# An antibody Fv against a UPF0033 domain

A lone cysteine, set in a loop just before a proline and a helix, marks the binding site on this UPF0033 domain-containing protein from Betaproteobacteria. The binder is an antibody Fv, numbered sequentially along VH and along VL.

Target: MSEKHSYVLEVDASGLVCPLPILKAKKALSTIESGQVLKVITTDKNAIKDFQAFSAQTKNELVAQEVLGASTVHYLKRR

Starting design: VH: EVQLVQSGAEVKKPGSSVKVSCKASGGTFRDHGYSWVRQAPGQGLEWMGVIFPIIGKTNYAQKFQGRVTITADESTSTAYMELSSLRSEDTAVYYCAREQLGDTGISLVYWGQGTLVTVSS VL: NFMLTQPHSVSESPGKTVTISCTRSSGSIGSAAVQWYQQRPGSAPTTVIYEDSKRLSGVPDRFSGSIDSSSNSASLTISGLKTEDEADYYCQSGDEIRQVWVFGGGTKLTVL

Here is the predicted structure of the unmutated complex.
Amino acid sequence: MSEKHSYVLEVDASGLVCPLPILKAKKALSTIESGQVLKVITTDKNAIKDFQAFSAQTKNELVAQEVLGASTVHYLKRR
Amino acid sequence: EVQLVQSGAEVKKPGSSVKVSCKASGGTFRDHGYSWVRQAPGQGLEWMGVIFPIIGKTNYAQKFQGRVTITADESTSTAYMELSSLRSEDTAVYYCAREQLGDTGISLVYWGQGTLVTVSS
Amino acid sequence: NFMLTQPHSVSESPGKTVTISCTRSSGSIGSAAVQWYQQRPGSAPTTVIYEDSKRLSGVPDRFSGSIDSSSNSASLTISGLKTEDEADYYCQSGDEIRQVWVFGGGTKLTVL
Repeated sequence: MSEKHSYVLEVDASGLVCPLPILKAKKALSTIESGQVLKVITTDKNAIKDFQAFSAQTKNELVAQEVLGASTVHYLKRR
Repeated sequence: EVQLVQSGAEVKKPGSSVKVSCKASGGTFRDHGYSWVRQAPGQGLEWMGVIFPIIGKTNYAQKFQGRVTITADESTSTAYMELSSLRSEDTAVYYCAREQLGDTGISLVYWGQGTLVTVSS
Repeated sequence: NFMLTQPHSVSESPGKTVTISCTRSSGSIGSAAVQWYQQRPGSAPTTVIYEDSKRLSGVPDRFSGSIDSSSNSASLTISGLKTEDEADYYCQSGDEIRQVWVFGGGTKLTVL
């Protein structure tokens, strides 16, 4: 098992649908320092596009999105 | 100090459209959902739909799907609700309400003053 | 697809306690936050309870909210009733699957 990206906080948004994963991620980003990375786990198929839109709108960098079976993991760097 | 200030009352003819505005102050506009709720005379509250400006996404109650359009303008911190093909049963007070993410879920906490829309021939 | 059912009306004397129920027809009442709104005639709704049991700033502590998982319901309890409490009360919750809000039918509280 390898961790491709480091992070300081993880949010499990599995089973949640739009907009809950985005809103939970935004709340979690406010609790970490600028430059730190949040890991978010989702199962909503819309989440890939939603986190891309979120990153563009808020300028929190979407470092990576990794599909792992039924889940997608999003890595967001706080601005 | 959150305030939602809505546009004034309107009188409309059947078959026309109405667009109600909701100007928000006292926070970061794009960080919240803005719902529209209506109340016909003597009736209860009926949720119509929501916009989430942070990702530009809308969700509508099935009853209003195809007739309602909810939009947001971040530059003016204003949400809009447009209802088309008006009928007399659309006569109601239309409220905007701001959603807020709390510890255990999403809540409608702050309400506008309401906008009366009267549909008559 | 779920409904929130409230009694149509309740009445009680000043100084007494009233409880207004809000029963969810399907899915768990605990699956989403429950809000309670007060609406006086001619006025917009105002929030009294959010997130099941939290009072909005300025709401007296004689207003309380609770959840009962066994009956799949939420309750608004008003103790020490005052004549100014006479209003319509609505519960509200969400449908997390459809991401929509649902209101109860409303309860008219009369203080006699």

All structures and outcomes here are computed rather than measured, so real binding may differ.

## Round 1

Problem: Is VL E96->Y predicted to be an improvement or a regression over the starting design?

Solution: Neither; it performs on par. The Fv cannot be placed reliably on the target with either residue at this CDR-L3 position. The start remains the current lead, which only an improvement replaces.

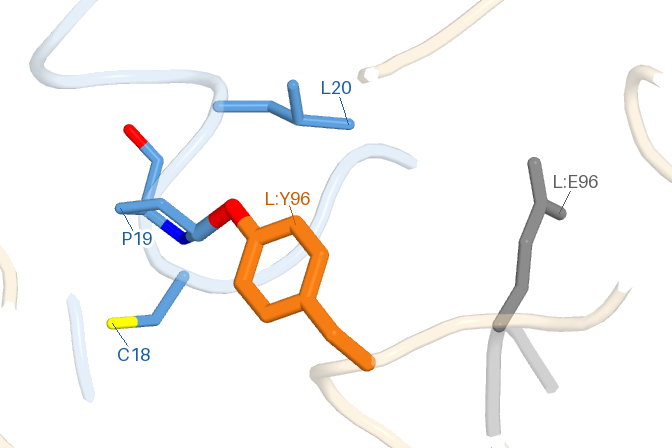
VL E96->Y overlaid near target C18, P19 and L20, with the old side chain gray, the new one orange and target residues blue. These views use one predicted model apiece and draw its polar contacts as dashes; some don't hold up in repeat predictions, and the text doesn't count them.

## Round 2

Problem: Predict the direction in which VH I55->Q with D103->E shifts affinity.

Solution: Downward; affinity likely drops. CDR-H2 trades a hydrophobic side chain for an amide, and an acid in CDR-H3 lengthens. Neither design docks convincingly, so contacts cannot explain the drop.

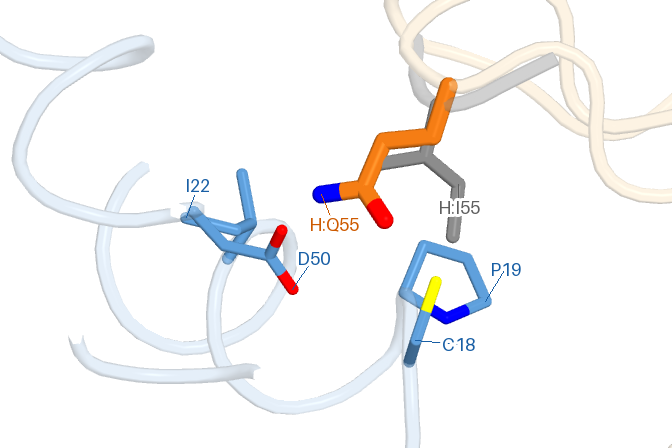
VH I55->Q overlaid near target C18, P19, I22 and D50.

## Round 3

Problem: True or false: VH I54->Y with K57->L strengthens predicted binding.

Solution: False; it is expected to weaken. CDR-H2 gains bulk and loses a positive charge, but its placement is uncertain before and after, leaving the cause open.

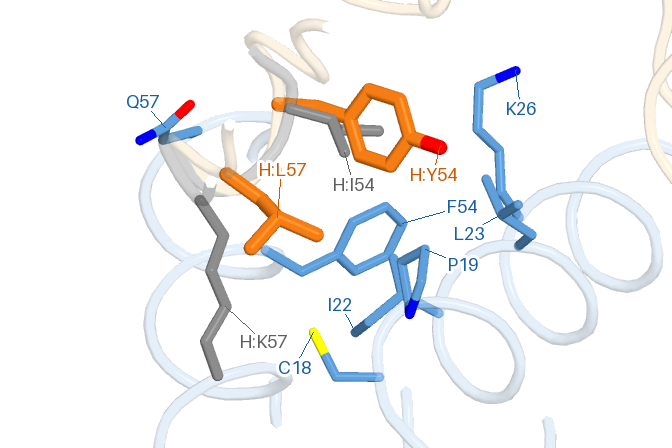
VH I54->Y and K57->L with target C18, P19, I22, L23, K26, F54 and Q57.

## Round 4

Problem: If we swap in VH L101->Y, does the binder hold the target any differently?

Solution: Yes, it is predicted to hold far better. The previously uncertain complex becomes well defined, with this CDR-H3 tyrosine lying against target P19, L20 and L23. A broad ring plausibly covers that nonpolar patch better than leucine does. This variant becomes the current lead.

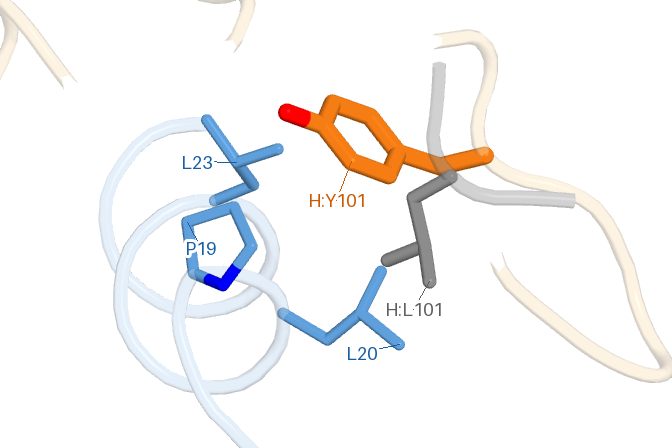
VH L101->Y overlaid near target P19, L20 and L23.

## Round 5

Problem: Weaker or stronger: the binder with VH F52->Y and G102->S?

Solution: Much stronger, by prediction. In CDR-H2, Y52 rests on target C18 and P19, as phenylalanine did. In CDR-H3, S102 grazes target L20, where glycine had no consistent partner. Serine may steady its loop, but the contacts differ little and neither change is tested alone. Both carry forward.

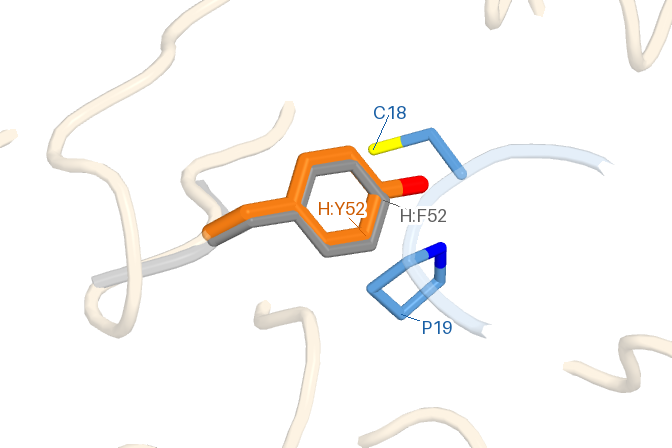
VH F52->Y with target C18 and P19.

## Round 6

Problem: Is it correct to say that VH I54->T with I55->S outperforms the current lead?

Solution: Incorrect; predicted binding is far worse. In the current lead, both CDR-H2 isoleucines press against target I22 and F54. VH I55 also meets target D50 and A53, and forms a backbone hydrogen bond to target Q57. The variant has no dependable placement, perhaps because small polar residues cover this largely hydrophobic surface poorly.

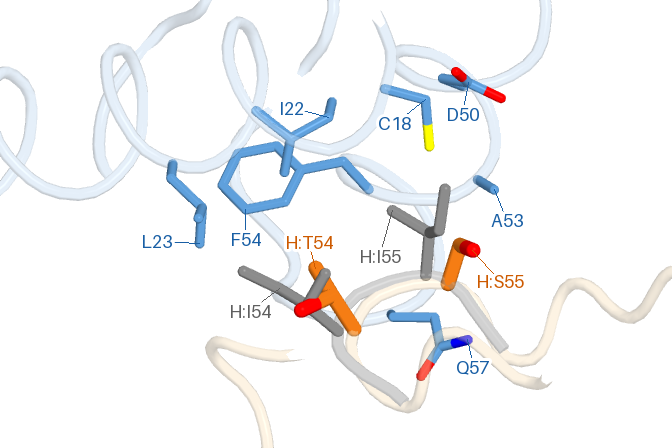
VH I54->T and I55->S overlaid near target I22, D50, A53, F54 and Q57.

## Round 7

Problem: For predicted binding, is VH D31->Y an improvement or a regression?

Solution: A large regression. In CDR-H1, D31 sits against target L23 and forms a salt bridge with target K26. Tyrosine merely leans on that lysine, and the Fv shifts. VH R30 no longer brings its like charge near target K26, but any relief apparently fails to repay the lost bridge.

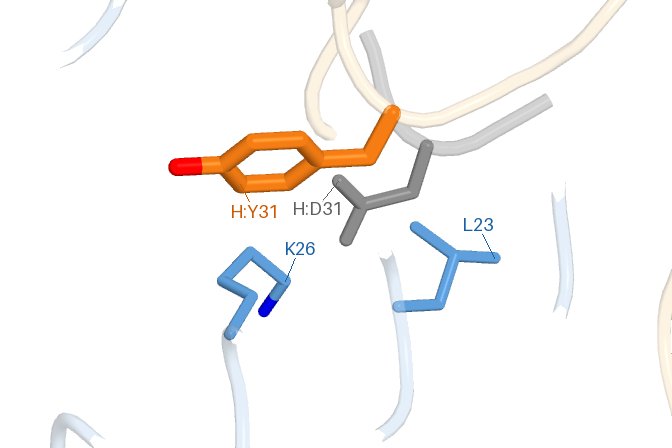
VH D31->Y with target L23 and K26.

## Round 8

Problem: Predict how VH D31->L with S102->V shifts affinity.

Solution: Downward; it likely drops steeply, and the binding mode becomes uncertain. Leucine cannot form the salt bridge to target K26, while valine adds a branched group where serine brushed target L20. Either could contribute.

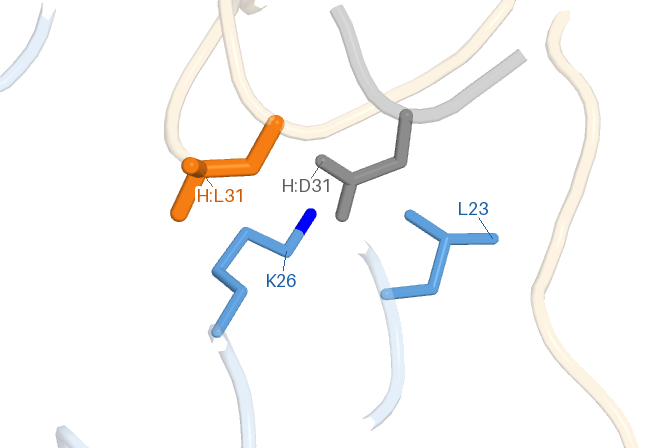
VH D31->L with target L23 and K26.

## Round 9

Problem: True or false: VH I54->F with K57->L strengthens predicted binding.

Solution: False; it is modelled as much weaker. The new ring keeps target I22 and reaches P19, L23 and K26, but leaves target F54. VH K57 had a salt bridge with target D50, whereas leucine only skims target C18.

Elsewhere, VH R30 gains a hydrogen bond to the backbone of target Q57, and VH I106 meets target P19. However, VH D31, Y52 and I55 lose target L23, C18 and A53, respectively. The new contacts seem a poor trade for the original fit and charge pair.

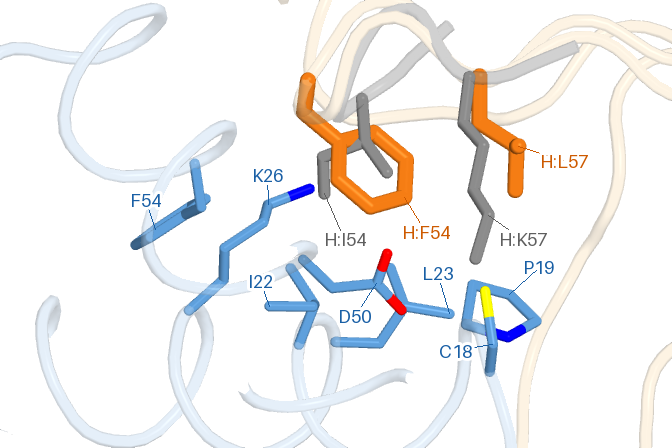
VH I54->F and K57->L with target C18, P19, I22, L23, K26, D50 and F54.

## Round 10

Problem: With VH I54->Y and G56->S swapped in, does the binder hold on any differently?

Solution: Yes, its predicted hold is far poorer, and no reliable complex emerges. Tyrosine may fit badly where isoleucine met target I22 and F54. Alternatively, CDR-H2 may need the flexibility of G56, which only brushed target Q57.

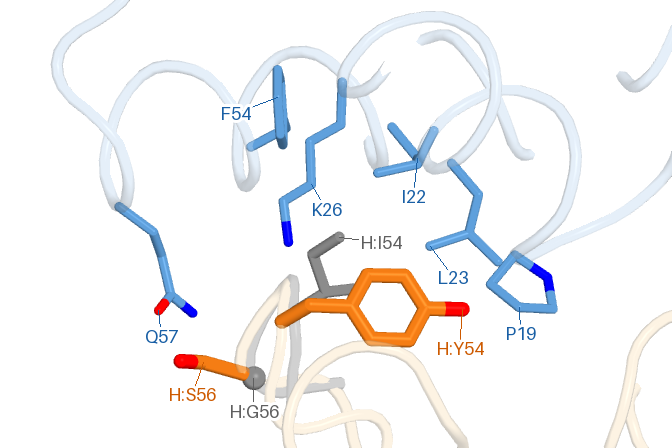
VH I54->Y and G56->S overlaid near target I22, F54 and Q57.

## Round 11

Problem: Weaker or stronger: the binder with VH Y101->F?

Solution: Far weaker, as computed. Phenylalanine still covers target P19, L20 and L23, although VH Y52 loses target C18. Since leucine also fares poorly here, the tyrosine hydroxyl appears to matter, but the contacts do not show why.

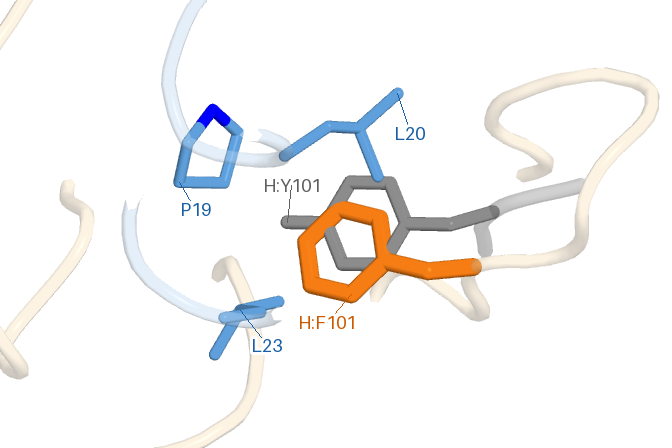
VH Y101->F with target P19, L20 and L23.

## Round 12

Problem: Is it correct that VH I54->W with K57->E outperforms the current lead?

Solution: Incorrect; it is predicted to underperform badly, with no clear docking position. Glutamate would face target D50 with a like charge in place of a salt bridge, and tryptophan may crowd target I22 and F54. Their effects cannot be separated.

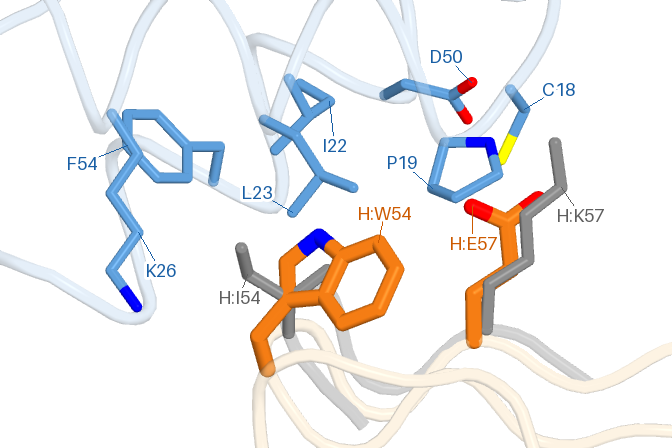
VH I54->W and K57->E overlaid near target I22, D50 and F54.

## Round 13

Problem: Is VL E96->D an improvement or a regression in predicted binding?

Solution: Neither; it is on par and is not kept. Glutamate rests against target V17, while the shorter aspartate makes no lasting contact. That interaction seems to contribute little.

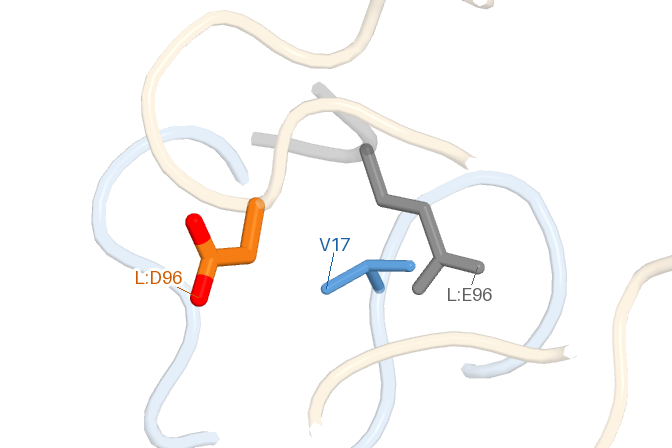
VL E96->D with target V17.

## Round 14

Problem: Predict which way VH I54->N with I55->R moves affinity.

Solution: Downward; it likely falls sharply, and the Fv's placement becomes unreliable. As in round 6, polar side chains replace both isoleucines. Burying an amide and a charge against target I22 and F54 would probably be costly.

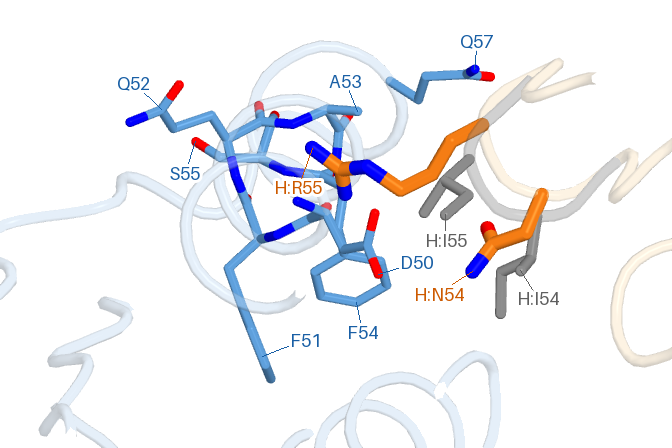
VH I54->N and I55->R overlaid near target D50, A53, F54 and Q57.

## Round 15

Problem: True or false: VL G94->L with E96->D strengthens predicted binding.

Solution: True; it is expected to improve. In CDR-L3, L94 lightly touches target V17, where glycine had no stable contact, and D96 touches it less than glutamate did. VH I106 also settles against that valine. Because VL E96->D alone is neutral, leucine probably supplies the gain, alone or with the aspartate, perhaps by helping enclose target V17. Both changes join the current lead.

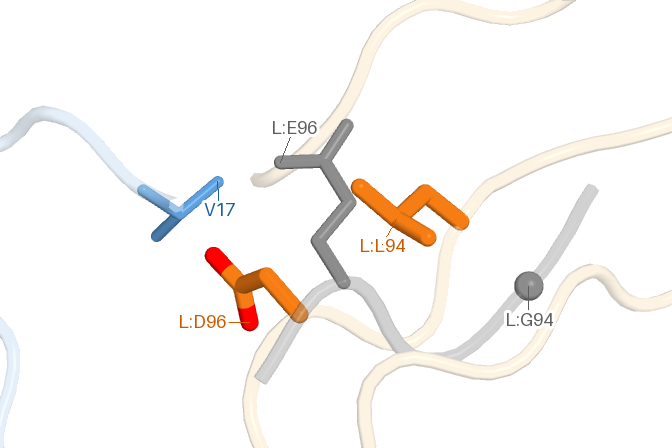
VL G94->L and E96->D with target V17.

## Round 16

Problem: Does swapping in VH D31->G alter the binder's hold?

Solution: Yes, it is predicted to loosen greatly. Glycine gives up the salt bridge to target K26 and scarcely reaches target L23. VH T104 and I106 also lose target L16 and V17, respectively. With rounds 7 and 8, this suggests that the aspartate helps anchor the wider interface.

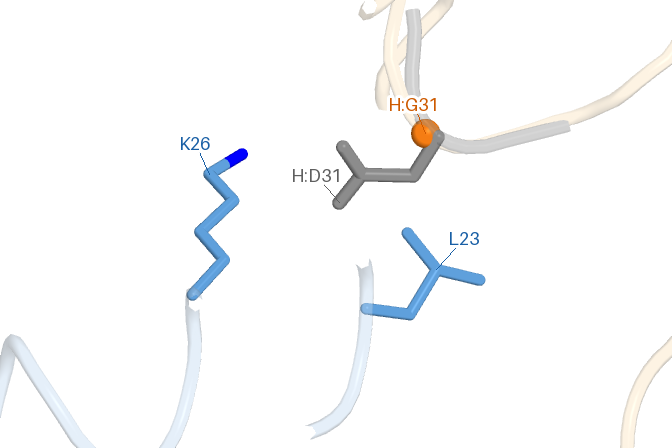
VH D31->G with target L23 and K26.

## Round 17

Problem: Weaker or stronger: the binder with VH G105->R?

Solution: Stronger, by prediction, and the change is kept. Both glycine and arginine at this CDR-H3 position only graze target L20, so the contacts leave the gain unexplained.

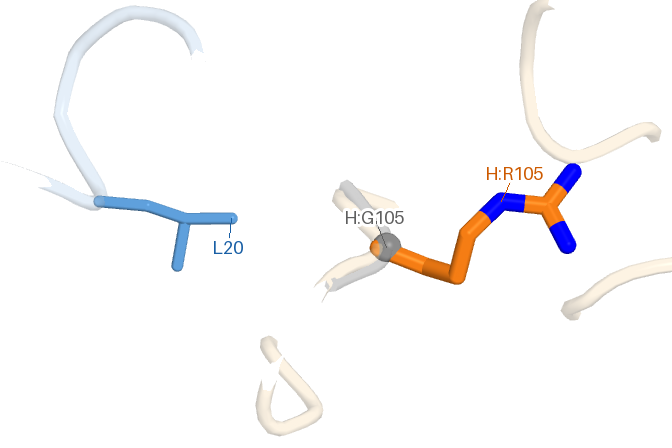
VH G105->R with target L20.

## What this target wants

The best design overall carries VH F52->Y, L101->Y, G102->S and G105->R, plus VL G94->L and E96->D. Its interface is confidently modelled, and it is predicted to bind far better than the start.

Final design: VH: EVQLVQSGAEVKKPGSSVKVSCKASGGTFRDHGYSWVRQAPGQGLEWMGVIYPIIGKTNYAQKFQGRVTITADESTSTAYMELSSLRSEDTAVYYCAREQYSDTRISLVYWGQGTLVTVSS VL: NFMLTQPHSVSESPGKTVTISCTRSSGSIGSAAVQWYQQRPGSAPTTVIYEDSKRLSGVPDRFSGSIDSSSNSASLTISGLKTEDEADYYCQSLDDIRQVWVFGGGTKLTVL

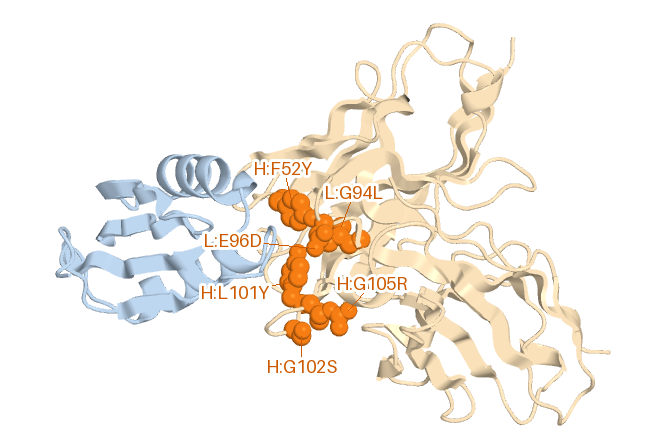
The final complex, with the target pale blue, the binder pale orange and side chains that differ from the start as orange spheres.

The predictions favor a closely fitted hydrophobic center. VH position 101 does best with tyrosine over target P19, L20 and L23, while the ring of VH Y52 covers target C18 and P19. Branched, nonpolar VH I54 and I55 suit target I22 and F54. Two charge pairs flank this center: an acid at VH 31 for target K26, and a base at VH 57 for target D50.

Around them, VH T104 and I106 meet target L16 and L20, VH D103 makes a backbone hydrogen bond to target K24, and VL Q99 hydrogen-bonds to target N46. VL 96, beside target V17, appears tolerant. The favored design also has VL L94 and VH S102 and R105, though they make little direct contact.

The predictions argue most directly against replacing VH D31 or removing the hydroxyl of VH Y101. They also disfavor polar residues at VH 54 and 55, aromatics at VH 54 and loss of the positive charge at VH 57, though that evidence comes only from paired changes.